Mutations in a minibinder against a bacterial transcriptional repressor

The target is a bacterial transcriptional repressor.

Target sequence: MIQRAGIDMTTKVQREAIVQELRRRGIRVTAQRVAVAEAILGTAEHLTVQEIYQRVCRHLPHITMGTIYNTLEVLMAKGLIQPLPFPGGTRYDTDPTPHVNVLCIRCGQVCDLHDDGGYLERLAELASQRTGFQPLSQQVAIYALCPSCRPR

Starting minibinder sequence: MTERERRNRELQAAEARRLARNRILRNQLKAAEEGGDPAEARRVRALKEANFQAFQRIVDSLE

The predicted pose of the binder on its target:
């Protein structure tokens, strides 16, 4: 249950589902926007903009980085993706459910830890109780070494 | 490292700076909307747009 956008895994059905989701979100549909959305929403991988470009340019060789970034901004504004800061370049997260990203600082591997126990909500509540601040948003990343990169 | 690789690193750094500022502005917008302050919400939306436009100019200059 990784992608909440309702995207089907077959390419033809996936494209139709993406077009409908863009329309439902009030996003004007263009061939270029659909291609970018297919590349990023059709996978559980956390892609960089360069990786998105390489996937899209195979079918739309004149796509520009400006068009890709404009599309990502629109998707972010409508809540379909979230940026994940990373030393080797921003990666984009398409899972809207509460989770923690665990990132290997050496090789760039990302693992998602889903919050089935409600711990993230309880952390926000604790912050409010202890500080009196009103929480507005929360994003949690753990920087680590993956099993291949950690010391033996 | 090639010139293309240097250009990609510059783009990545600009992207990260733009997104960091956008995160602050998004929270400011949420606070304005929850507080019922439409003038502040309008101001923050304009700042978000300006932040993105400045970033797009950097992207275009590096293409």
């Amino acid at each position: 249950m990784i992608q909440r956008a309702g995207i089907d895994m077959t390419t033809k059905v996936q494209r139709e589902a993406i077009v409908q989701e863009l329309r439902r979100r009030g996003i004007r549909v263009t061939a270029q926007r659909v291609a970018v959305a297919e590349a990023i929403l059709g996978t559980a991988e956390h892609l960089t903009v360069q990786e998105i470009y390489q996937r899209v340019c195979r079918h739309l060789p004149h796509i520009t980085m400006g068009t890709i970034y404009n599309t990502l901004e629109v998707l972010m504004a409508k809540g379909l993706i979230q940026p994940l800061p990373f030393p080797g370049g921003t990666r984009y997260d398409t899972d809207p459910t509460p989770h923690v990203n665990v990132l290997c600082i050496r090789c760039g591997q990302v693992c998602d830890l889903h919050d089935d126990g409600g711990y993230l909500e309880r952390l926000a509540e604790l912050a409010s109780q202890r500080t009196g601040f009103q929480p507005l948003s929360q994003q949690v990343a753990i920087y680590a070494l993956c099993p291949s990169c950690r010391p033996r | 490292m090639t010139e293309r690789e240097r250009r990609n690193r510059e783009l990545q750094a600009a992207e990260a700076r733009r997104l960091a500022r956008n995160r602050i502005l998004r929270n400011q917008l949420k606070a304005a909307e929850e507080g019922g302050d439409p003038a502040e919400a309008r101001r923050v939306r304009a700042l978000k747009e300006a932040n993105f436009q400045a970033f797009q100019r950097i992207v275009d200059s590096l293409e």

All structures and binding outcomes described here are computational predictions rather than measurements.

Phe52Ile with Gln56Asn yields a binder predicted to grip the target less firmly than the starting design, which remains the baseline until a variant improves on it. In the binder's second helix, Phe52 lies against target Tyr69, Asn70 and Glu73, whereas the smaller isoleucine reaches only Glu73. Shortening Gln56 removes its hydrogen bond to the target's Gly66 backbone. Either loss could contribute.

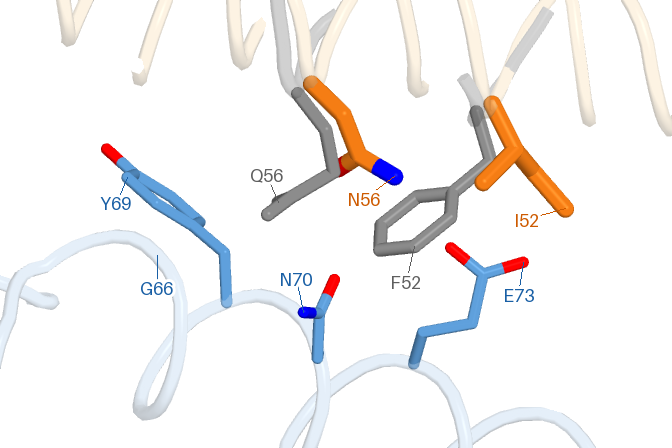
Binder Phe52Ile and Gln56Asn near target Gly66, Tyr69, Asn70 and Glu73, with old side chains gray, new ones orange and target residues blue. These views use one predicted model apiece and draw its polar contacts as dashes; some don't hold up in repeat predictions, and the text doesn't count them.

Should Asn27Leu and Glu63Gln be adopted, the target is expected to be held far more weakly. Asn27, in the binder's first helix, touches target Leu136 and hydrogen-bonds to Ser137, a bond the leucine side chain cannot make. The binder's terminal residue 63 also releases target Met65, and its Lys30 loses a hydrogen bond to the Leu136 backbone.

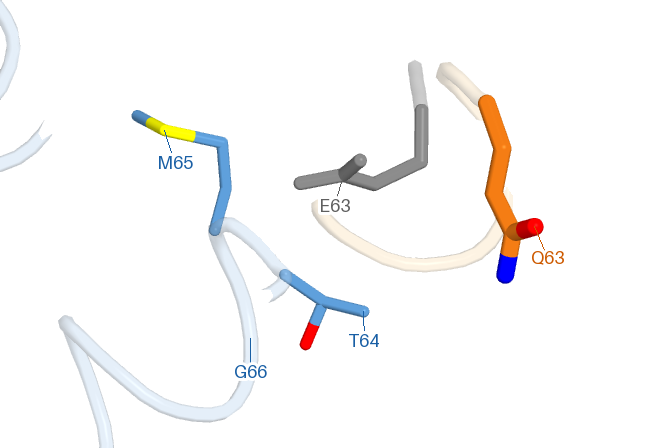
Binder Glu63Gln beside target Thr64, Met65 and Gly66.

For Leu11Phe with Glu63Phe, predicted binding is far lower. In the baseline, first-helix Leu11 rests on target Tyr69 and Glu63 hydrogen-bonds to the target's Met65 backbone. Phenylalanine may crowd the first site and cannot supply a side-chain hydrogen bond at the second, but the variant has no reliable placement to confirm either effect.

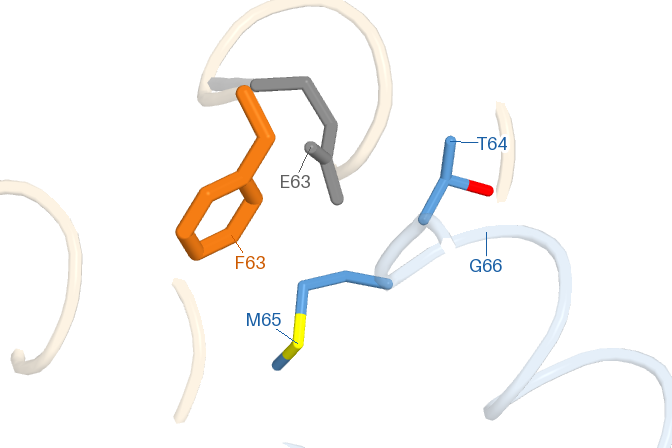
Binder Glu63Phe, overlaid on the baseline pose, beside target Thr64, Met65 and Gly66.

Glu15Phe and Arg23Val bring a large predicted loss in complex formation. Both lie in the first helix, where Glu15 hydrogen-bonds to target Tyr69 and Tyr92 and Arg23 only grazes target Pro85. The new contacts are uncertain, although removing a carboxylate well suited to tyrosine hydroxyls is a plausible cause.

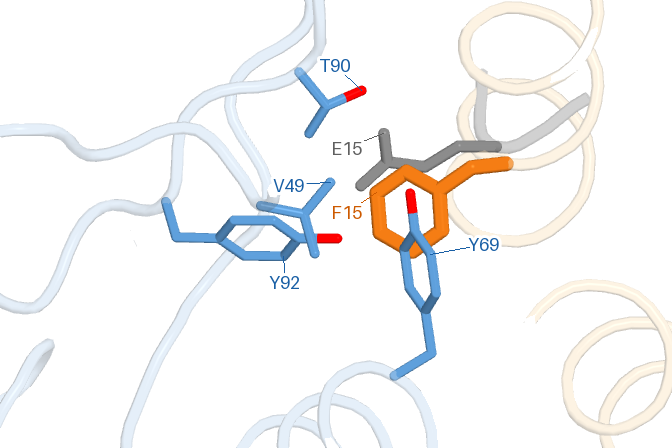
Binder Glu15Phe, overlaid on the baseline pose, among target Val49, Tyr69, Thr90 and Tyr92.

The binder with Leu19Arg and Phe52Tyr is expected to bind far less avidly than the baseline. Its first-helix Leu19 normally nestles against target Met76, Pro83 and Thr90, a largely nonpolar patch that probably accommodates a charge poorly. The variant cannot be positioned reliably, and the effect of the added hydroxyl at position 52 is not separable.

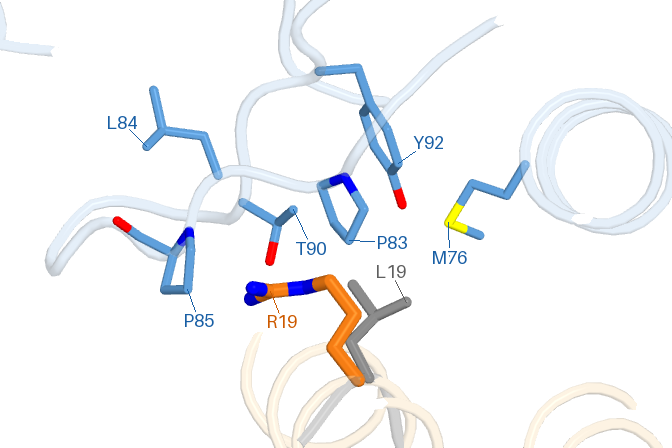
Binder Leu19Arg, overlaid on the baseline pose, near target Met76, Pro83 and Thr90.

Asn8His with Leu19Lys yields a binder predicted to grip far less firmly. Asn8, early in the first helix, merely brushes target Gln50, while lysine again brings a charge to the leucine site beside target Met76 and Pro83. That change seems the likelier cause, though the bound arrangement is unresolved.

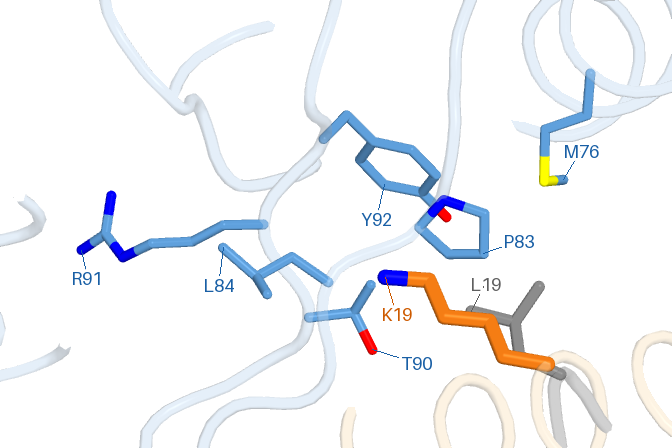
Binder Leu19Lys, overlaid on the baseline pose, near target Met76, Pro83 and Thr90.

Should Arg23Val and Asn27Leu be adopted, the predicted hold on the target is far weaker. Leucine lacks the amide with which binder Asn27 can bond to target Ser137, and the branched valine favors a helix less than arginine does. Both explanations are inferences, since no dependable complex emerges.

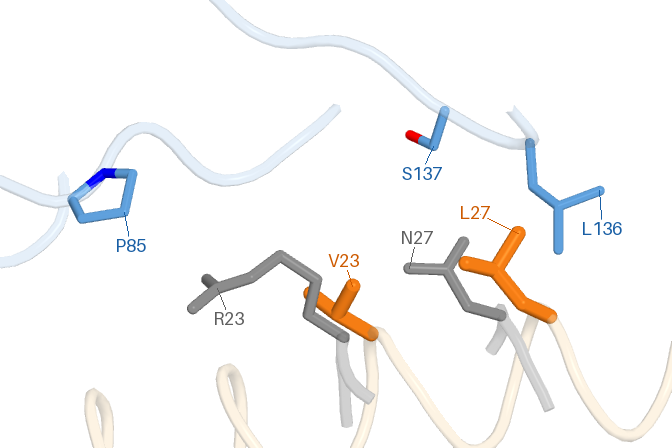
Binder Arg23Val and Asn27Leu with target Pro85, Leu136 and Ser137.

For Asn8Gln with Arg18Thr, computed binding is far lower. Arg18, in the binder's first helix, forms a salt bridge with target Glu73. Threonine is uncharged and probably too short to offer another contact in its place. The variant's position is uncertain, and a contribution from lengthening residue 8 cannot be excluded.

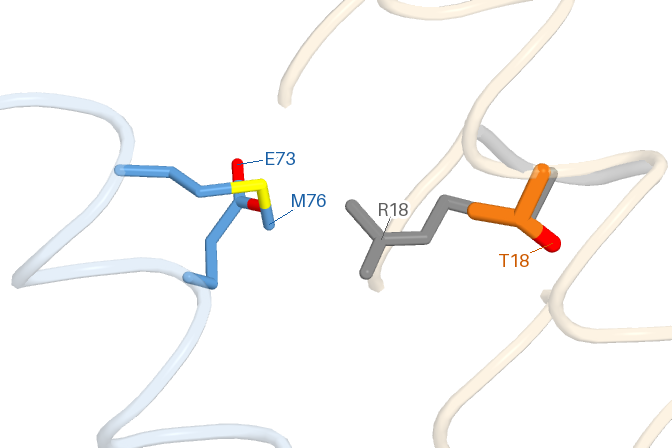
Binder Arg18Thr, overlaid on the baseline pose, beside target Glu73 and Met76.

Leu19Ala and Glu63Gln lead to a large loss in modelled complex formation. Alanine would leave much of the space against target Met76, Pro83 and Thr90 unfilled, while glutamine removes the charge beside the target's Met65 backbone. Without a trustworthy placement, neither effect can be traced directly.

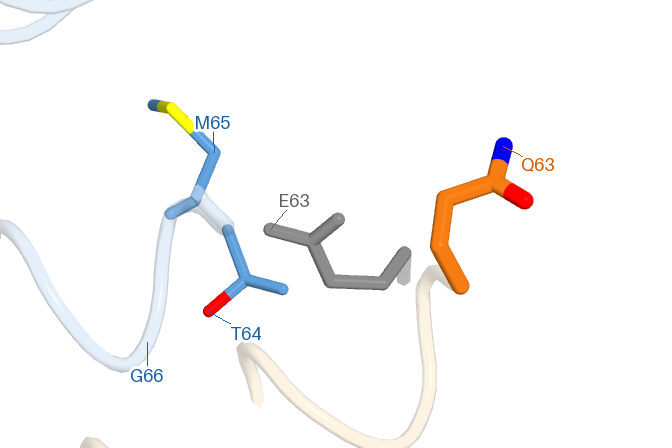
Binder Glu63Gln, overlaid on the baseline pose, beside target Thr64, Met65 and Gly66.

The binder with Asn27Gln and Glu34Asp is predicted to bind far less avidly. Both first-helix mutations keep the functional group but alter its reach. Gln27 makes no lasting contact with target Leu136 or Ser137, and Asp34 gives up a hydrogen bond to target Gln134, only skimming Leu136. Binder Lys30 also loses its bond to the Leu136 backbone, suggesting that this polar network depends on side-chain length.

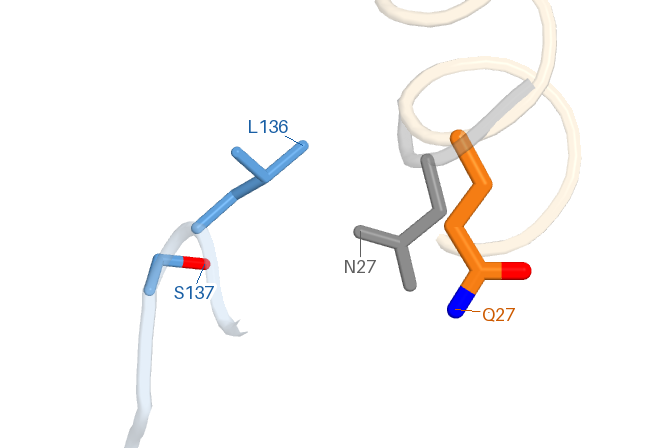
Binder Asn27Gln beside target Leu136 and Ser137.

Glu15Gln with Asn27Phe yields a binder with a far looser predicted grip. The neutral amide may be a poorer partner than glutamate for target Tyr69 and Tyr92, and the phenyl ring cannot reproduce the hydrogen bond to target Ser137. How this variant sits on the target is unclear.

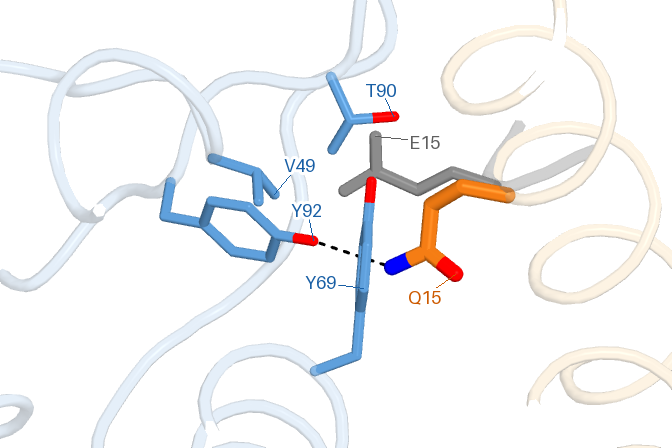
Binder Glu15Gln among target Val49, Tyr69, Thr90 and Tyr92.

Should Leu19Arg and Lys30Phe be adopted, the target is expected to be held far more weakly. Binder Lys30 lies along target Leu136 and hydrogen-bonds to its backbone, which a phenyl ring cannot do. Arginine again introduces charge at the site facing target Met76 and Pro83. Either could be responsible, as no convincing binding mode is found.

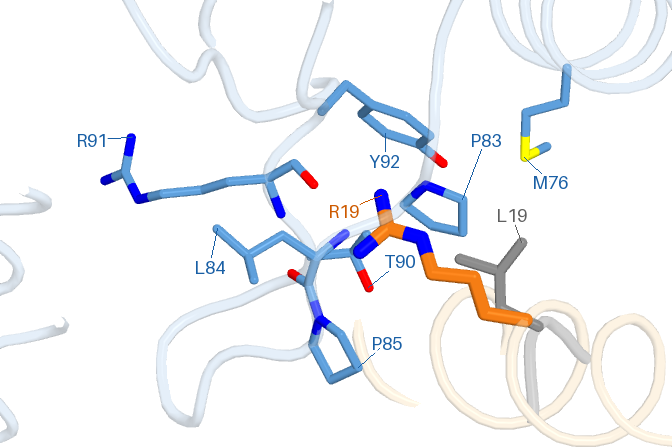
Binder Leu19Arg, overlaid on the baseline pose, near target Met76, Pro83, Thr90 and Tyr92.

For Gln12Glu with Glu63Gln, predicted binding is far lower. First-helix Gln12 meets a target loop, touching Gly89 and hydrogen-bonding to the Gly88 backbone. If its amide is the donor, glutamate could not substitute. The new geometry is undetermined, and the change beside target Met65 may matter as well.

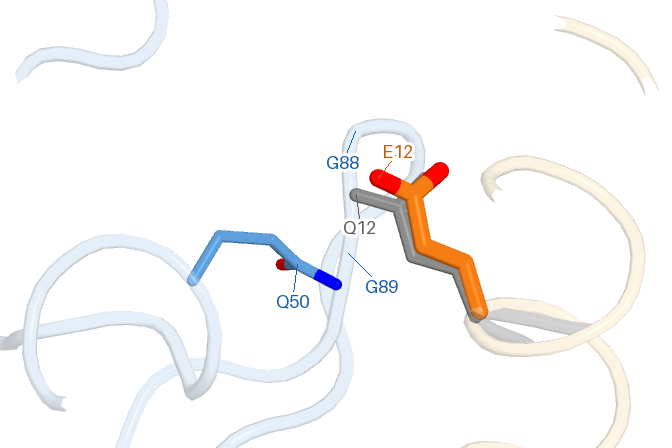
Binder Gln12Glu, overlaid on the baseline pose, near target Gln50, Gly88 and Gly89.

Arg26Met and Gln56Leu bring a predicted gain in complex formation. First-helix position 26 has no persistent target contact before or after. Leu56 gives up the hydrogen bond to the target's Gly66 backbone and only lightly touches Gly66, Tyr69 and Asn70, so that bond appears dispensable here. The contacts do not explain the gain. Both mutations enter the baseline.

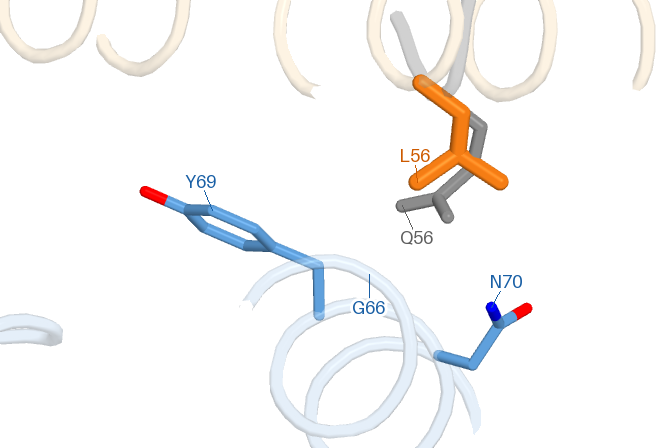
Binder Gln56Leu beside target Gly66, Tyr69 and Asn70.

The binder with Leu11Ala and Ala16Ile is expected to bind far less avidly than the new baseline. Trimming Leu11 probably uncovers part of target Tyr69, while isoleucine adds bulk where first-helix Ala16 just reaches target Thr90. A gap and a clash are both possible, but the complex is too uncertain to distinguish them.

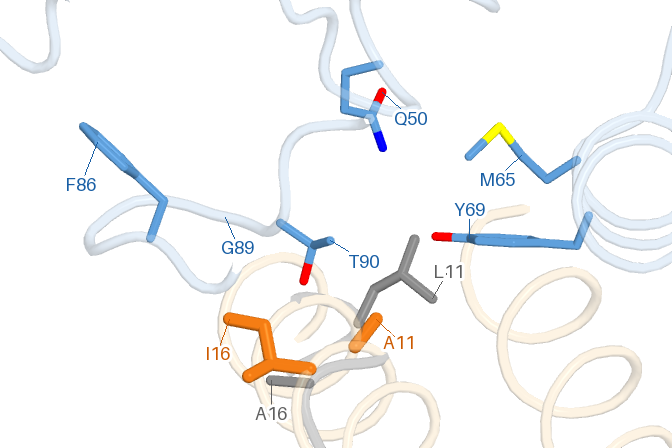
Binder Leu11Ala and Ala16Ile, overlaid on the baseline pose, near target Tyr69, Gly89 and Thr90.

Asn8Gln with Leu19Thr yields a binder predicted to grip far less firmly. In this baseline Asn8 hydrogen-bonds to target Gln50, which Gln8 only brushes. The smaller, more polar Thr19 keeps target Pro83 but loses Met76 and Thr90. Binder Glu15 also loses its bond to target Tyr92, and binder Asn27 its contact with target Leu136, suggesting a wider loosening.

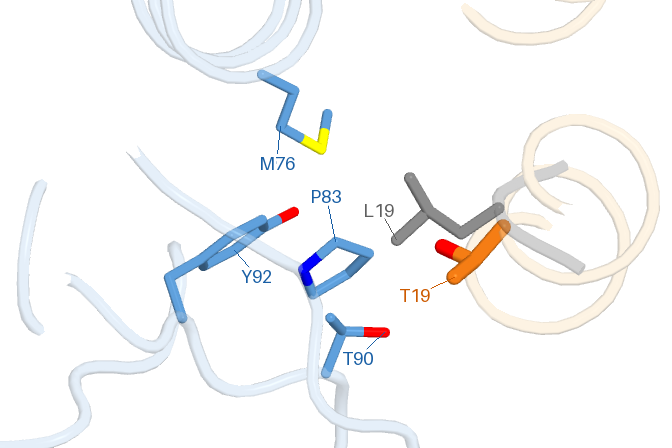
Binder Leu19Thr among target Met76, Pro83, Thr90 and Tyr92.

Should Arg18Trp and Ala46Gly be adopted, the target is expected to be held far more tightly. The salt bridge to target Glu73 gives way to an indole ring lying across Tyr69, Glu73 and Met76 on the target's helical surface. Second-helix position 46 makes no sustained target contact in either form. Broader packing by Trp18 is therefore the likelier explanation, although no variant isolates it. Both mutations are carried forward.

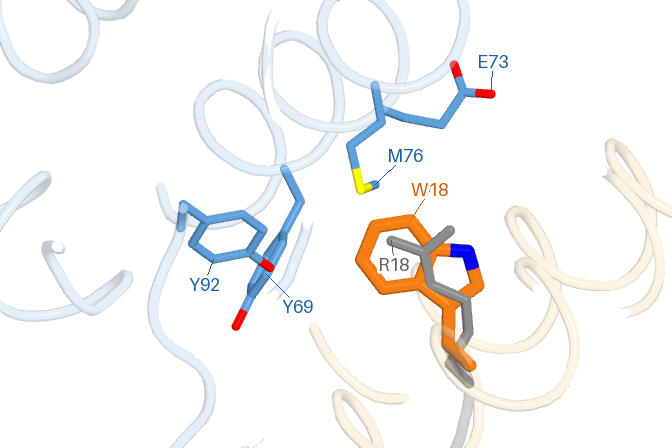
Binder Arg18Trp among target Tyr69, Glu73, Met76 and Tyr92.

For Trp18Lys with Asn27Arg, computed binding is far lower than that of the updated baseline. Lysine might pair with target Glu73 but lacks the broad ring that also covers Tyr69 and Met76, and arginine may be too long for the site at target Ser137. Neither new side chain can be located with confidence.

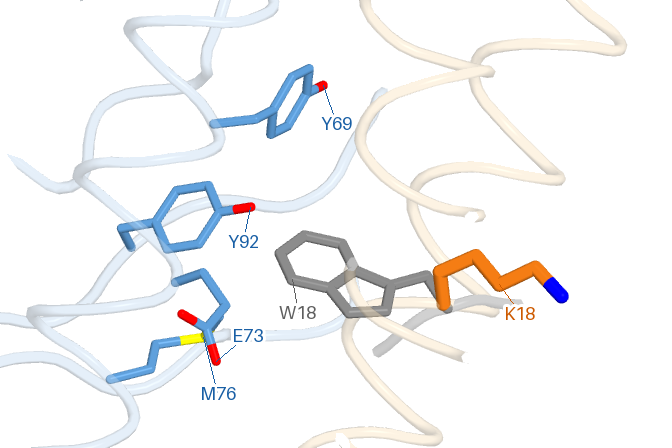
Binder Trp18Lys, overlaid on the baseline pose, among target Tyr69, Glu73, Met76 and Tyr92.

Leu11Gln and Phe55Met produce a large predicted loss in complex formation. Both positions still meet target Tyr69: Gln11 exchanges nonpolar contact for a hydrogen bond, and second-helix Met55 replaces an aromatic ring with a flexible chain. Binder Leu56 now also rests against Tyr69. However, binder Lys30 and Ala31 lose their packing against target Leu136, and binder Glu63 its bond to the target's Met65 backbone, which suggests a shift in how the binder sits. Neither mutation is retained.

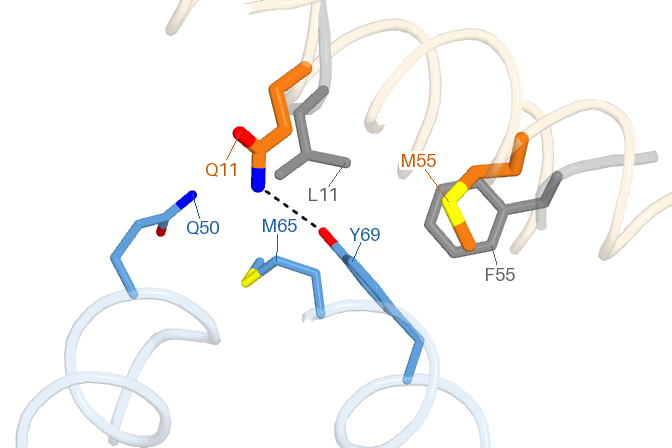
Binder Leu11Gln and Phe55Met near target Gln50, Met65 and Tyr69.

The best design overall carries Arg18Trp, Arg26Met, Ala46Gly and Gln56Leu. It is predicted to bind far more strongly than the starting design, and its interface is modelled with confidence.

Final sequence: MTERERRNRELQAAEARWLARNRILMNQLKAAEEGGDPAEARRVRGLKEANFQAFLRIVDSLE

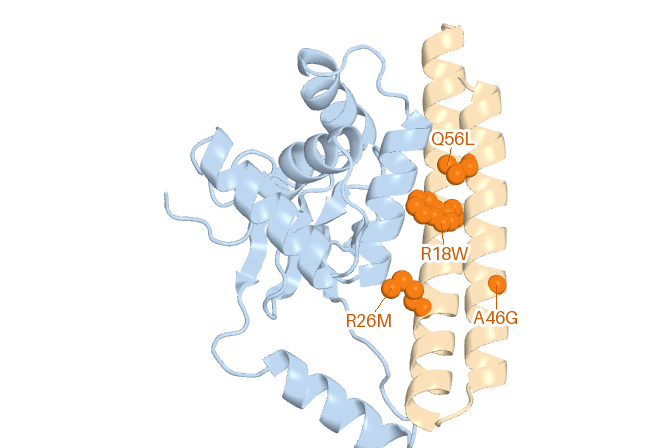
The final complex, with the target pale blue, the binder pale orange and side chains that differ from the start as orange spheres.

The predictions favor a binder that covers the target's helical surface around Tyr69 with nonpolar and aromatic side chains. Binder Leu11, Trp18, Phe52, Phe55 and Val59 all meet that tyrosine, with Trp18 extending to target Glu73 and Met76, while binder Leu19 fills the adjoining patch of Met76, Pro83 and Thr90. The favored polar contacts pair binder Glu15 with target Tyr69 and Tyr92, Gln12 with the target's Gly88 backbone, and Glu63 with its Met65 backbone. Binder Asn27, Lys30 and Ala31 hold the target loop at Leu136 and Ser137.

Because the mutations come in pairs, preferences at single positions remain inferences. With that caveat, the predictions argue against charged or smaller residues at binder position 19, threonine or lysine at 18, and replacement of Leu11, Glu15, Asn27 or Glu63, even by a close relative in the last three cases. They leave room for methionine at 26, glycine at 46 and leucine at 56, and they favor a broad aromatic contact over the original salt bridge at position 18.